# Designing a minibinder for a DUF3024 protein, one mutant at a time

The target is a DUF3024 domain-containing protein from Chloroflexota, a bacterial phylum. The site mixes greasy side chains with charges of both signs, and it runs from a helix into a loop with exposed backbone. A binder has to cover the greasy part without burying a charge that has no partner, and it has to find polar partners at the edges. The 64-residue minibinder here approaches it with helices and the loops between them.

Every structure and every effect described below was computed by a model that predicts structures and scores interfaces; nothing was measured.

Target sequence: MNPTEYLIVIKTTIVANPIIASHQITRQRSSDYDAYIRVIASFIDNSRLEIMEYARITVEDDMELTRYSYHWMDSDNNLLIRWDNAEHYPDLPNFPYHLHDGDEKNVVPGEPMNISRVLDLIAERLEK

Starting binder: DDDRFEDFKDFLQRNFPGLNALAVTVTVVITKKKGLSLEKLEELAEIFSGESEEEVRETWRRLA

In the starting model, the binder's helix 3 lay over the target's helix. Its L44 touched the target's V15, and I47 touched I8 and K11. K40 packed on V15 and used its side chain to hydrogen-bond the backbone of V15, N17 and I20. Nearby, L36 covered A16 and P18. On helix 4, T59 hydrogen-bonded the target's E5, R62 formed a salt bridge with D62, and L63 packed on T12 and T13. Two binder acids, E51 and E55, sat near E5, which is also negative.

## 1. E58->F and R62->Y

Both replacements were on helix 4. E58 made only slight contact with the target's M1 and E5. R62 lay against M1 and V9 and paired with D62. Each replacement put an aromatic ring where a charged side chain had been.

The mutant scored far below the starting design, which remained the best design so far. Neither new side chain was placed reliably, so there are no new contacts to interpret. Losing the positive charge opposite the target's D62 may have contributed, but the two replacements were not separated.

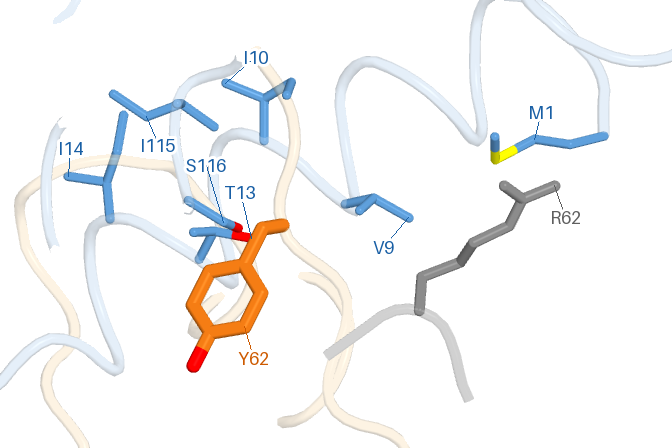
Close-up of R62->Y (new side chain orange, old one gray) laid onto the earlier design's pose, with target residues including M1, V9 and T13 in blue. Each close-up shows one of several predicted models, with close polar atoms joined by dashes; a bond that most other predictions lack is treated as absent in the text.

## 2. L36->F and I47->Q

L36, in the loop before helix 3, packed on the target's A16 and P18. I47, on helix 3, packed on I8 and K11. One replacement enlarged a greasy side chain, and the other swapped a greasy side chain for a polar one.

In silico, this mutant underperformed the best design so far by a wide margin, and neither replacement was kept. The model gave no dependable position for F36 or Q47. A polar amide is probably a poor match for the target's I8, though the larger ring at 36 could equally be to blame.

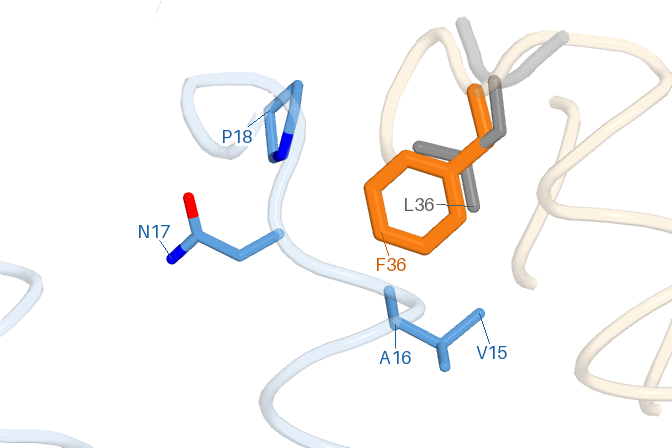
Close-up of L36->F laid onto the earlier design's pose, with target residues V15, A16, N17 and P18.

## 3. K34->P, R62->Y and L63->E

K34, on helix 2, rested on the target's P18. R62 had its contacts with M1 and V9 and its salt bridge with D62, while L63 packed on T12 and T13. Here a proline, a tyrosine and a glutamate took their places.

Computed binding went down sharply, and the starting design still stood. None of the three new residues had a trustworthy placement. The glutamate brought a negative charge to a side of the interface that already holds the target's E5 and D62, a plausible source of repulsion. The proline and tyrosine cannot be ruled out.

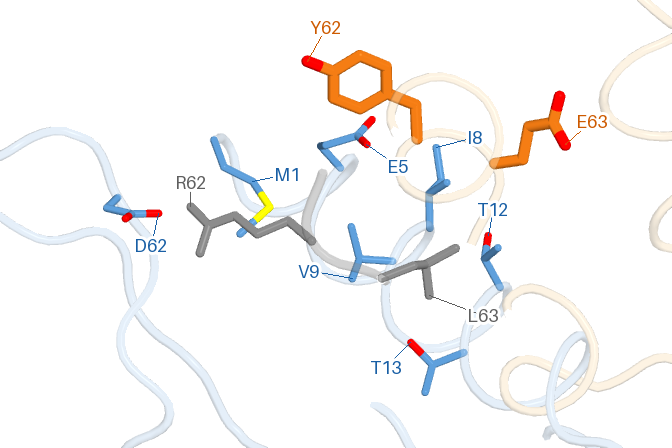
Close-up of R62->Y and L63->E laid onto the earlier design's pose, with target residues including E5, V9, T12 and D62.

## 4. E43->Q and T59->I

E43, on helix 3, packed on the target's V15. T59, on helix 4, hydrogen-bonded E5 and touched V9 and T12. The first replacement removed a charge, and the second exchanged a hydrogen-bonding side chain for a purely greasy one.

The mutant outperformed the starting design in silico and became the best design so far, so Q43 and I59 were carried forward. Q43 still packed on V15. I59 gave up the hydrogen bond and settled on I8 and V9, while the binder's F48 gained contact with I8 and L63 lost T13. Greasy contact at 59 may be worth more here than the lost hydrogen bond, although Q43 may share the credit.

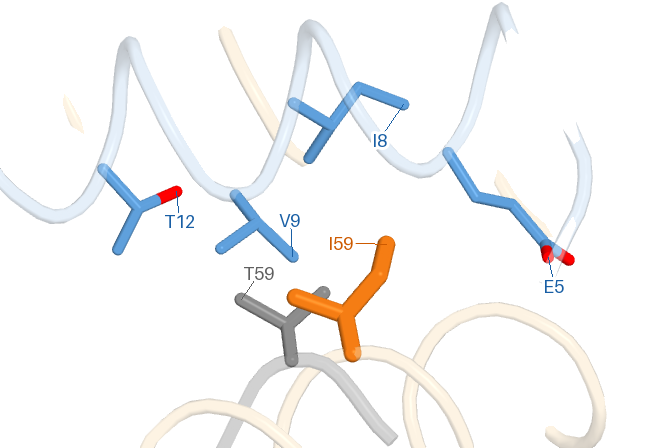
Close-up of T59->I, with target residues E5, I8, V9 and T12.

## 5. Q43->E and L44->S

Q43 packed on the target's V15. Its neighbor L44 packed on T12 and V15. This mutant restored the original glutamate at 43 and put a small polar serine at 44.

It was computed to be strongly unfavorable, and the best design so far was unchanged. Neither residue could be placed with confidence. Since the starting design had carried E43, the loss of leucine's greasy surface at 44 is the likelier cause, but this remains an inference.

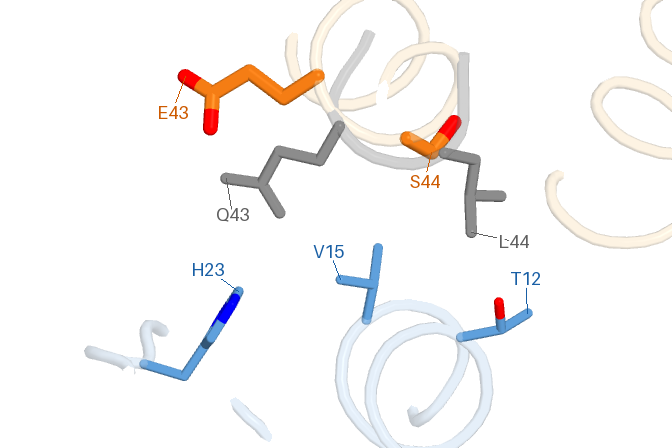
Close-up of Q43->E and L44->S laid onto the earlier design's pose, with target residues T12, V15 and H23.

## 6. L38->Q and R62->A

L38, on helix 3, had no lasting contact with the target. R62 packed on the target's M1 and V9; its salt bridge with D62 was not seen in the current best model. Alanine removed both its length and its charge.

The score was level with that of the best design so far, which was kept. A62 still reached V9 but not M1, and F48 lost its contact with I8. Q38 touched nothing. The contacts alone do not explain why these losses cost so little.

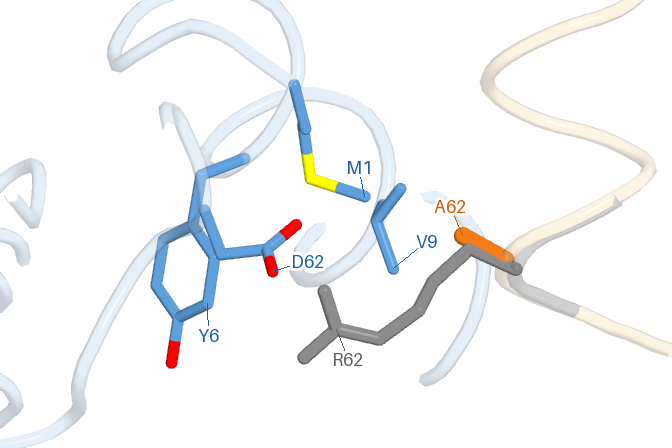
Close-up of R62->A, with target residues M1, Y6, V9 and D62.

## 7. L44->R, I47->V and L63->A

All three positions faced the target with greasy side chains: L44 on T12 and V15, I47 on K11 and V15, and L63 on T12. The replacements were a long, charged arginine and two smaller greasy residues.

This mutant scored far below the best design so far and was not kept. No reliable pose emerged for any of the three. A charge pressed against the target's V15 is a reasonable suspect, but the two trimmed side chains also reduced greasy surface.

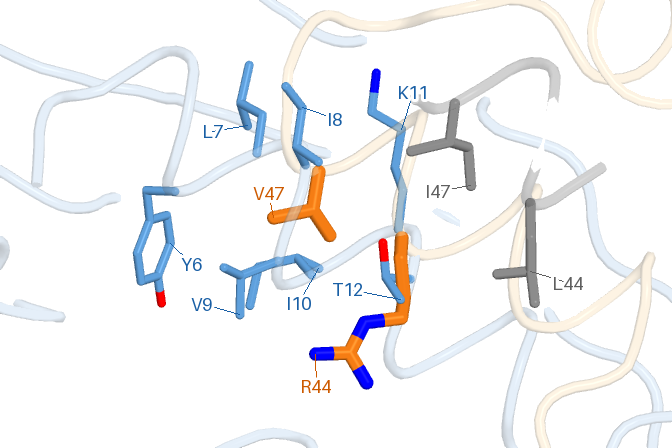
Close-up of I47->V and L44->R laid onto the earlier design's pose, with target residues including I8, K11 and T12.

## 8. L36->D, Q43->L and I47->L

L36 covered the target's A16 and P18, Q43 packed on V15, and I47 packed on K11 and V15. Position 36 went from greasy to acidic, 43 from polar to greasy, and 47 to a leucine of the same size.

Computed binding dropped heavily, leaving the best design so far in place. The model could not settle any of the new side chains. Aspartate's charge fits poorly beside alanine and proline, so it may have done the most harm, but the three replacements were not tested apart.

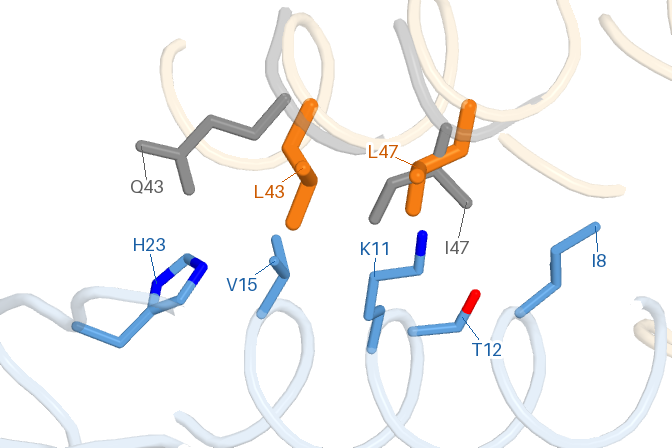
Close-up of I47->L and Q43->L laid onto the earlier design's pose, with target residues including I8, K11 and V15.

## 9. I30->R, F48->L and R62->E

I30, on helix 2, grazed the target's T12 and A16. F48 packed on I8, and R62 on M1 and V9. The mutant added a charge at 30, replaced a ring with leucine at 48, and reversed the charge at 62.

In silico, it fell far short of the best design so far, which stayed as it was. Again, the new residues had no dependable placement. Glutamate at 62 would sit near the target's D62, where like charges should repel, but the other two changes may also have mattered.

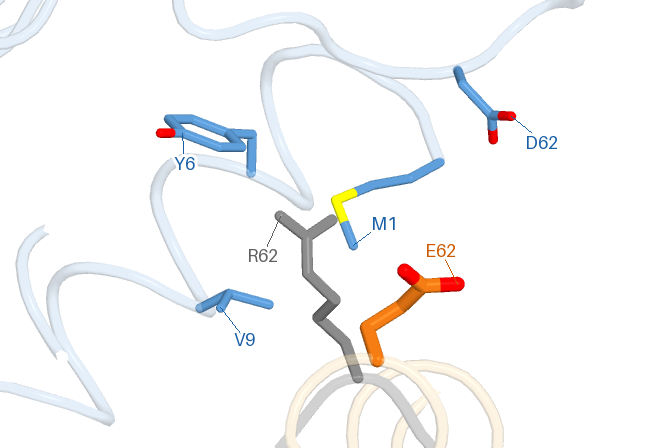
Close-up of R62->E, with target residues M1, Y6, V9 and D62.

## 10. D3->A and E51->L

D3, on helix 1, did not touch the target. E51, in the loop between helices 3 and 4, packed on the target's I8. Both replacements removed a negative charge.

The mutant scored above the best design so far and took its place, carrying A3 and L51 forward. L51 kept the contact with I8, and A3 still touched nothing. Leucine is a more natural partner for isoleucine than a charged glutamate is, which probably helped, though the effect of D3->A was not isolated.

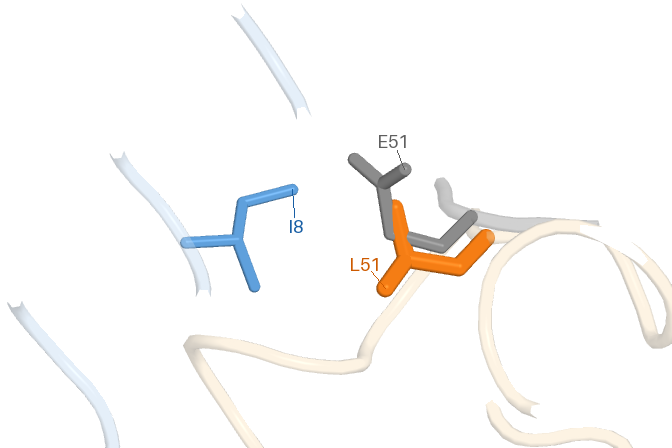
Close-up of E51->L, with target residue I8.

## 11. K34->R and I47->L

K34 only grazed the target's A16 and P18. I47 packed on K11 and V15. Both replacements were conservative: one positive charge for another, and one greasy side chain for another of equal size.

There was no real change in computed binding, and neither replacement was kept. R34 packed on A16 and its side chain hydrogen-bonded that residue's backbone. L47 touched K11 and T12 instead of K11 and V15, and L63 regained T13. Similar chemistry at both positions may explain the similar score.

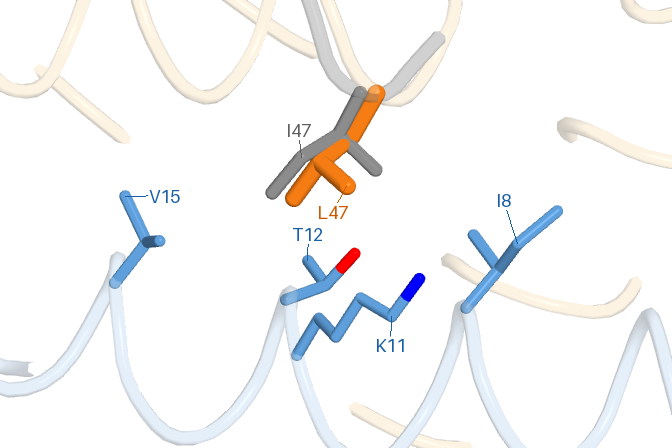
Close-up of I47->L, with target residues I8, K11, T12 and V15.

## 12. T27->V, E55->Q and L63->V

T27, on helix 2, was away from the target. E55, on helix 4, sat near the target's E5, negative beside negative. L63 packed on T12. The replacements were a greasy valine, an uncharged glutamine and a slightly smaller greasy valine.

This mutant was computed to be more favorable than the best design so far and replaced it, with V27, Q55 and V63 carried forward. V63 reached both V9 and T12, Q55 made slight contact with E5, and I59 gained contact with E5, while F48 lost I8. Relief of the repulsion at 55 is a likely contributor, but the three effects cannot be divided.

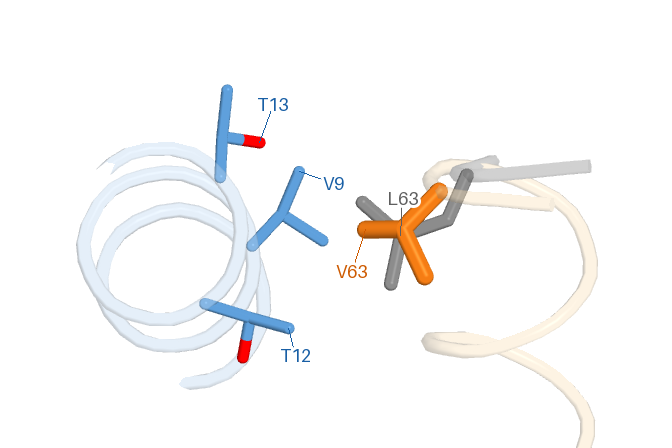
Close-up of L63->V, with target residues V9, T12 and T13.

## 13. N20->S and K34->R

N20, in a loop, had no steady contact with the target, and K34 still only grazed A16 and P18. Both replacements kept the general character of the side chain.

The score matched that of the best design so far, which was retained. R34 again packed on A16 and hydrogen-bonded its backbone, but I59 lost E5. That loss may have offset the gain.

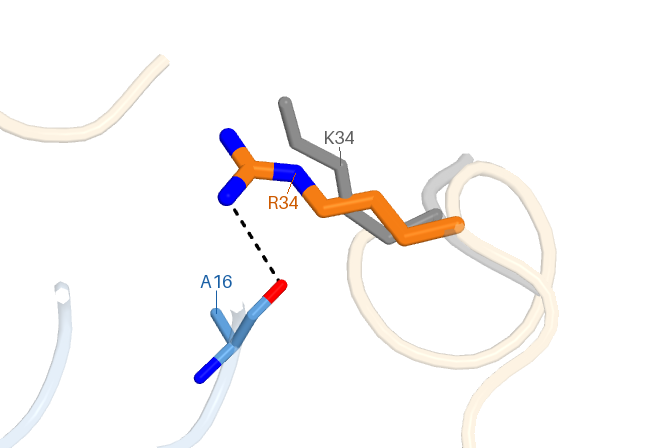
Close-up of K34->R, with target residue A16.

## 14. A21->D and K34->R

A21, on helix 2, was clear of the target. K34 had the same slight contact with A16 and P18. An acid went in at 21 and an arginine at 34.

Computed binding was essentially unchanged, so the best design so far held. R34 packed on A16, this time without the hydrogen bond, and I59 exchanged E5 for T12. D21 touched nothing, which fits its having little effect.

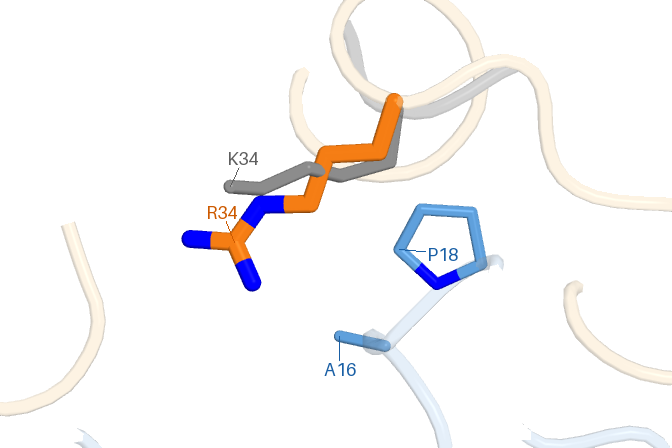
Close-up of K34->R, with target residues A16 and P18.

## 15. I30->L and V56->A

I30 made slight contact with the target's T12 and A16. V56, on helix 4, made none. The first replacement kept the greasy character and size, and the second trimmed a side chain away from the interface.

The mutant performed on a par with the best design so far, and neither replacement was adopted. L30 still grazed T12, and I59 gained contact with T12. With so little altered at the interface, a level score is unsurprising.

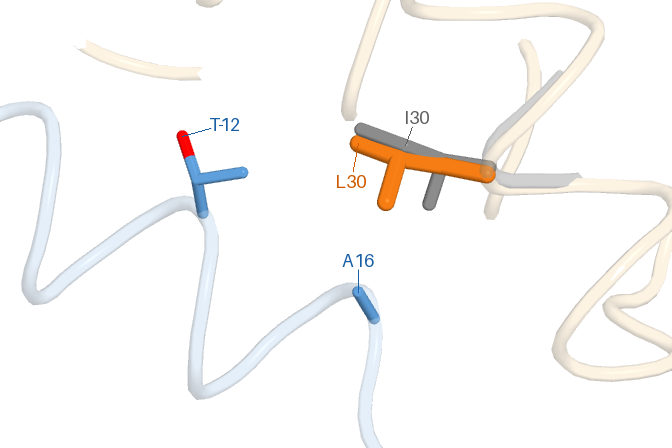
Close-up of I30->L, with target residues T12 and A16.

## 16. I47->Y and V63->N

I47 packed on the target's K11 and V15, and V63 on V9 and T12. Tyrosine brought a ring and a hydroxyl group to 47, while asparagine brought a polar amide to 63.

The mutant was computed to be far less favorable than the best design so far, and it was set aside. Y47 did find partners: it packed on K11, H23 and I25 and hydrogen-bonded H23. N63 kept T12 but lost V9. Elsewhere, L36 lost P18, F48 lost T12, and E58 came close to E5, another negative charge. The new hydrogen bond probably did not make up for the lost greasy contacts.

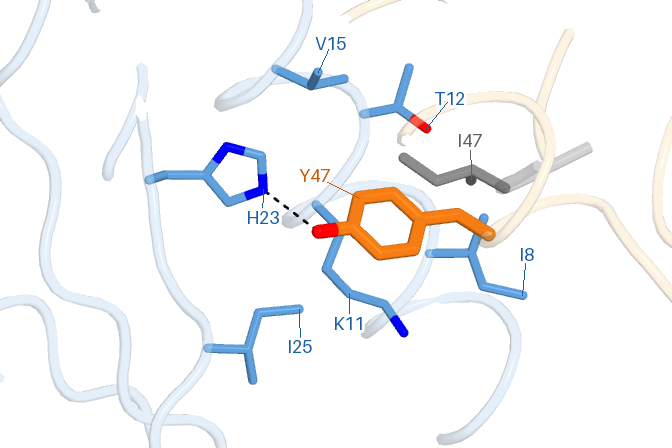
Close-up of I47->Y, with target residues including K11, V15, H23 and I25.

## The overall best design

The overall best was mutant 12, which combines E43->Q, T59->I, D3->A, E51->L, T27->V, E55->Q and L63->V. It was predicted to be far better than the starting design, with a confident modelled interface.

Final binder: DDARFEDFKDFLQRNFPGLNALAVTVVVVITKKKGLSLEKLEQLAEIFSGLSEEQVREIWRRVA

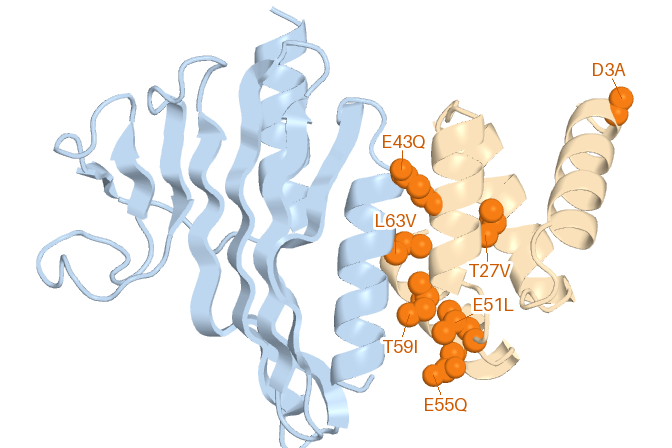
The whole final complex, with the target in pale blue, the binder in pale orange, and the side chains that differ from the start shown as orange spheres.

## What this target wants from a binder

The predictions favor a greasy core on the binder facing the target's I8, V9, T12 and V15. Positions 44, 47, 59 and 63 carry most of it, with 51 adding contact to I8 and 36 covering A16 and P18. At 47, isoleucine and leucine were both accepted, but glutamine, valine and tyrosine appeared only in mutants that scored far lower. At 44 and 36, no replacement appeared in a successful mutant, so leucine is the safe choice. Position 63 accepted leucine or valine, while glutamate, alanine and asparagine all came with large losses.

Polar groups belong at the edges. K40 kept its side-chain hydrogen bonds to the target's backbone in the final model, but it was never varied, so its importance is untested. Position 34 tolerated lysine or arginine equally. R62 pairs with the target's D62 in the final model, yet alanine there scored about the same in an earlier background; tyrosine and glutamate appeared only in poor mutants.

The main thing to avoid is charge against the greasy patch, along with extra acids near the target's E5 and D62. Most replacements were tested in groups, so these are leanings, not proof, and any real binding remains to be shown.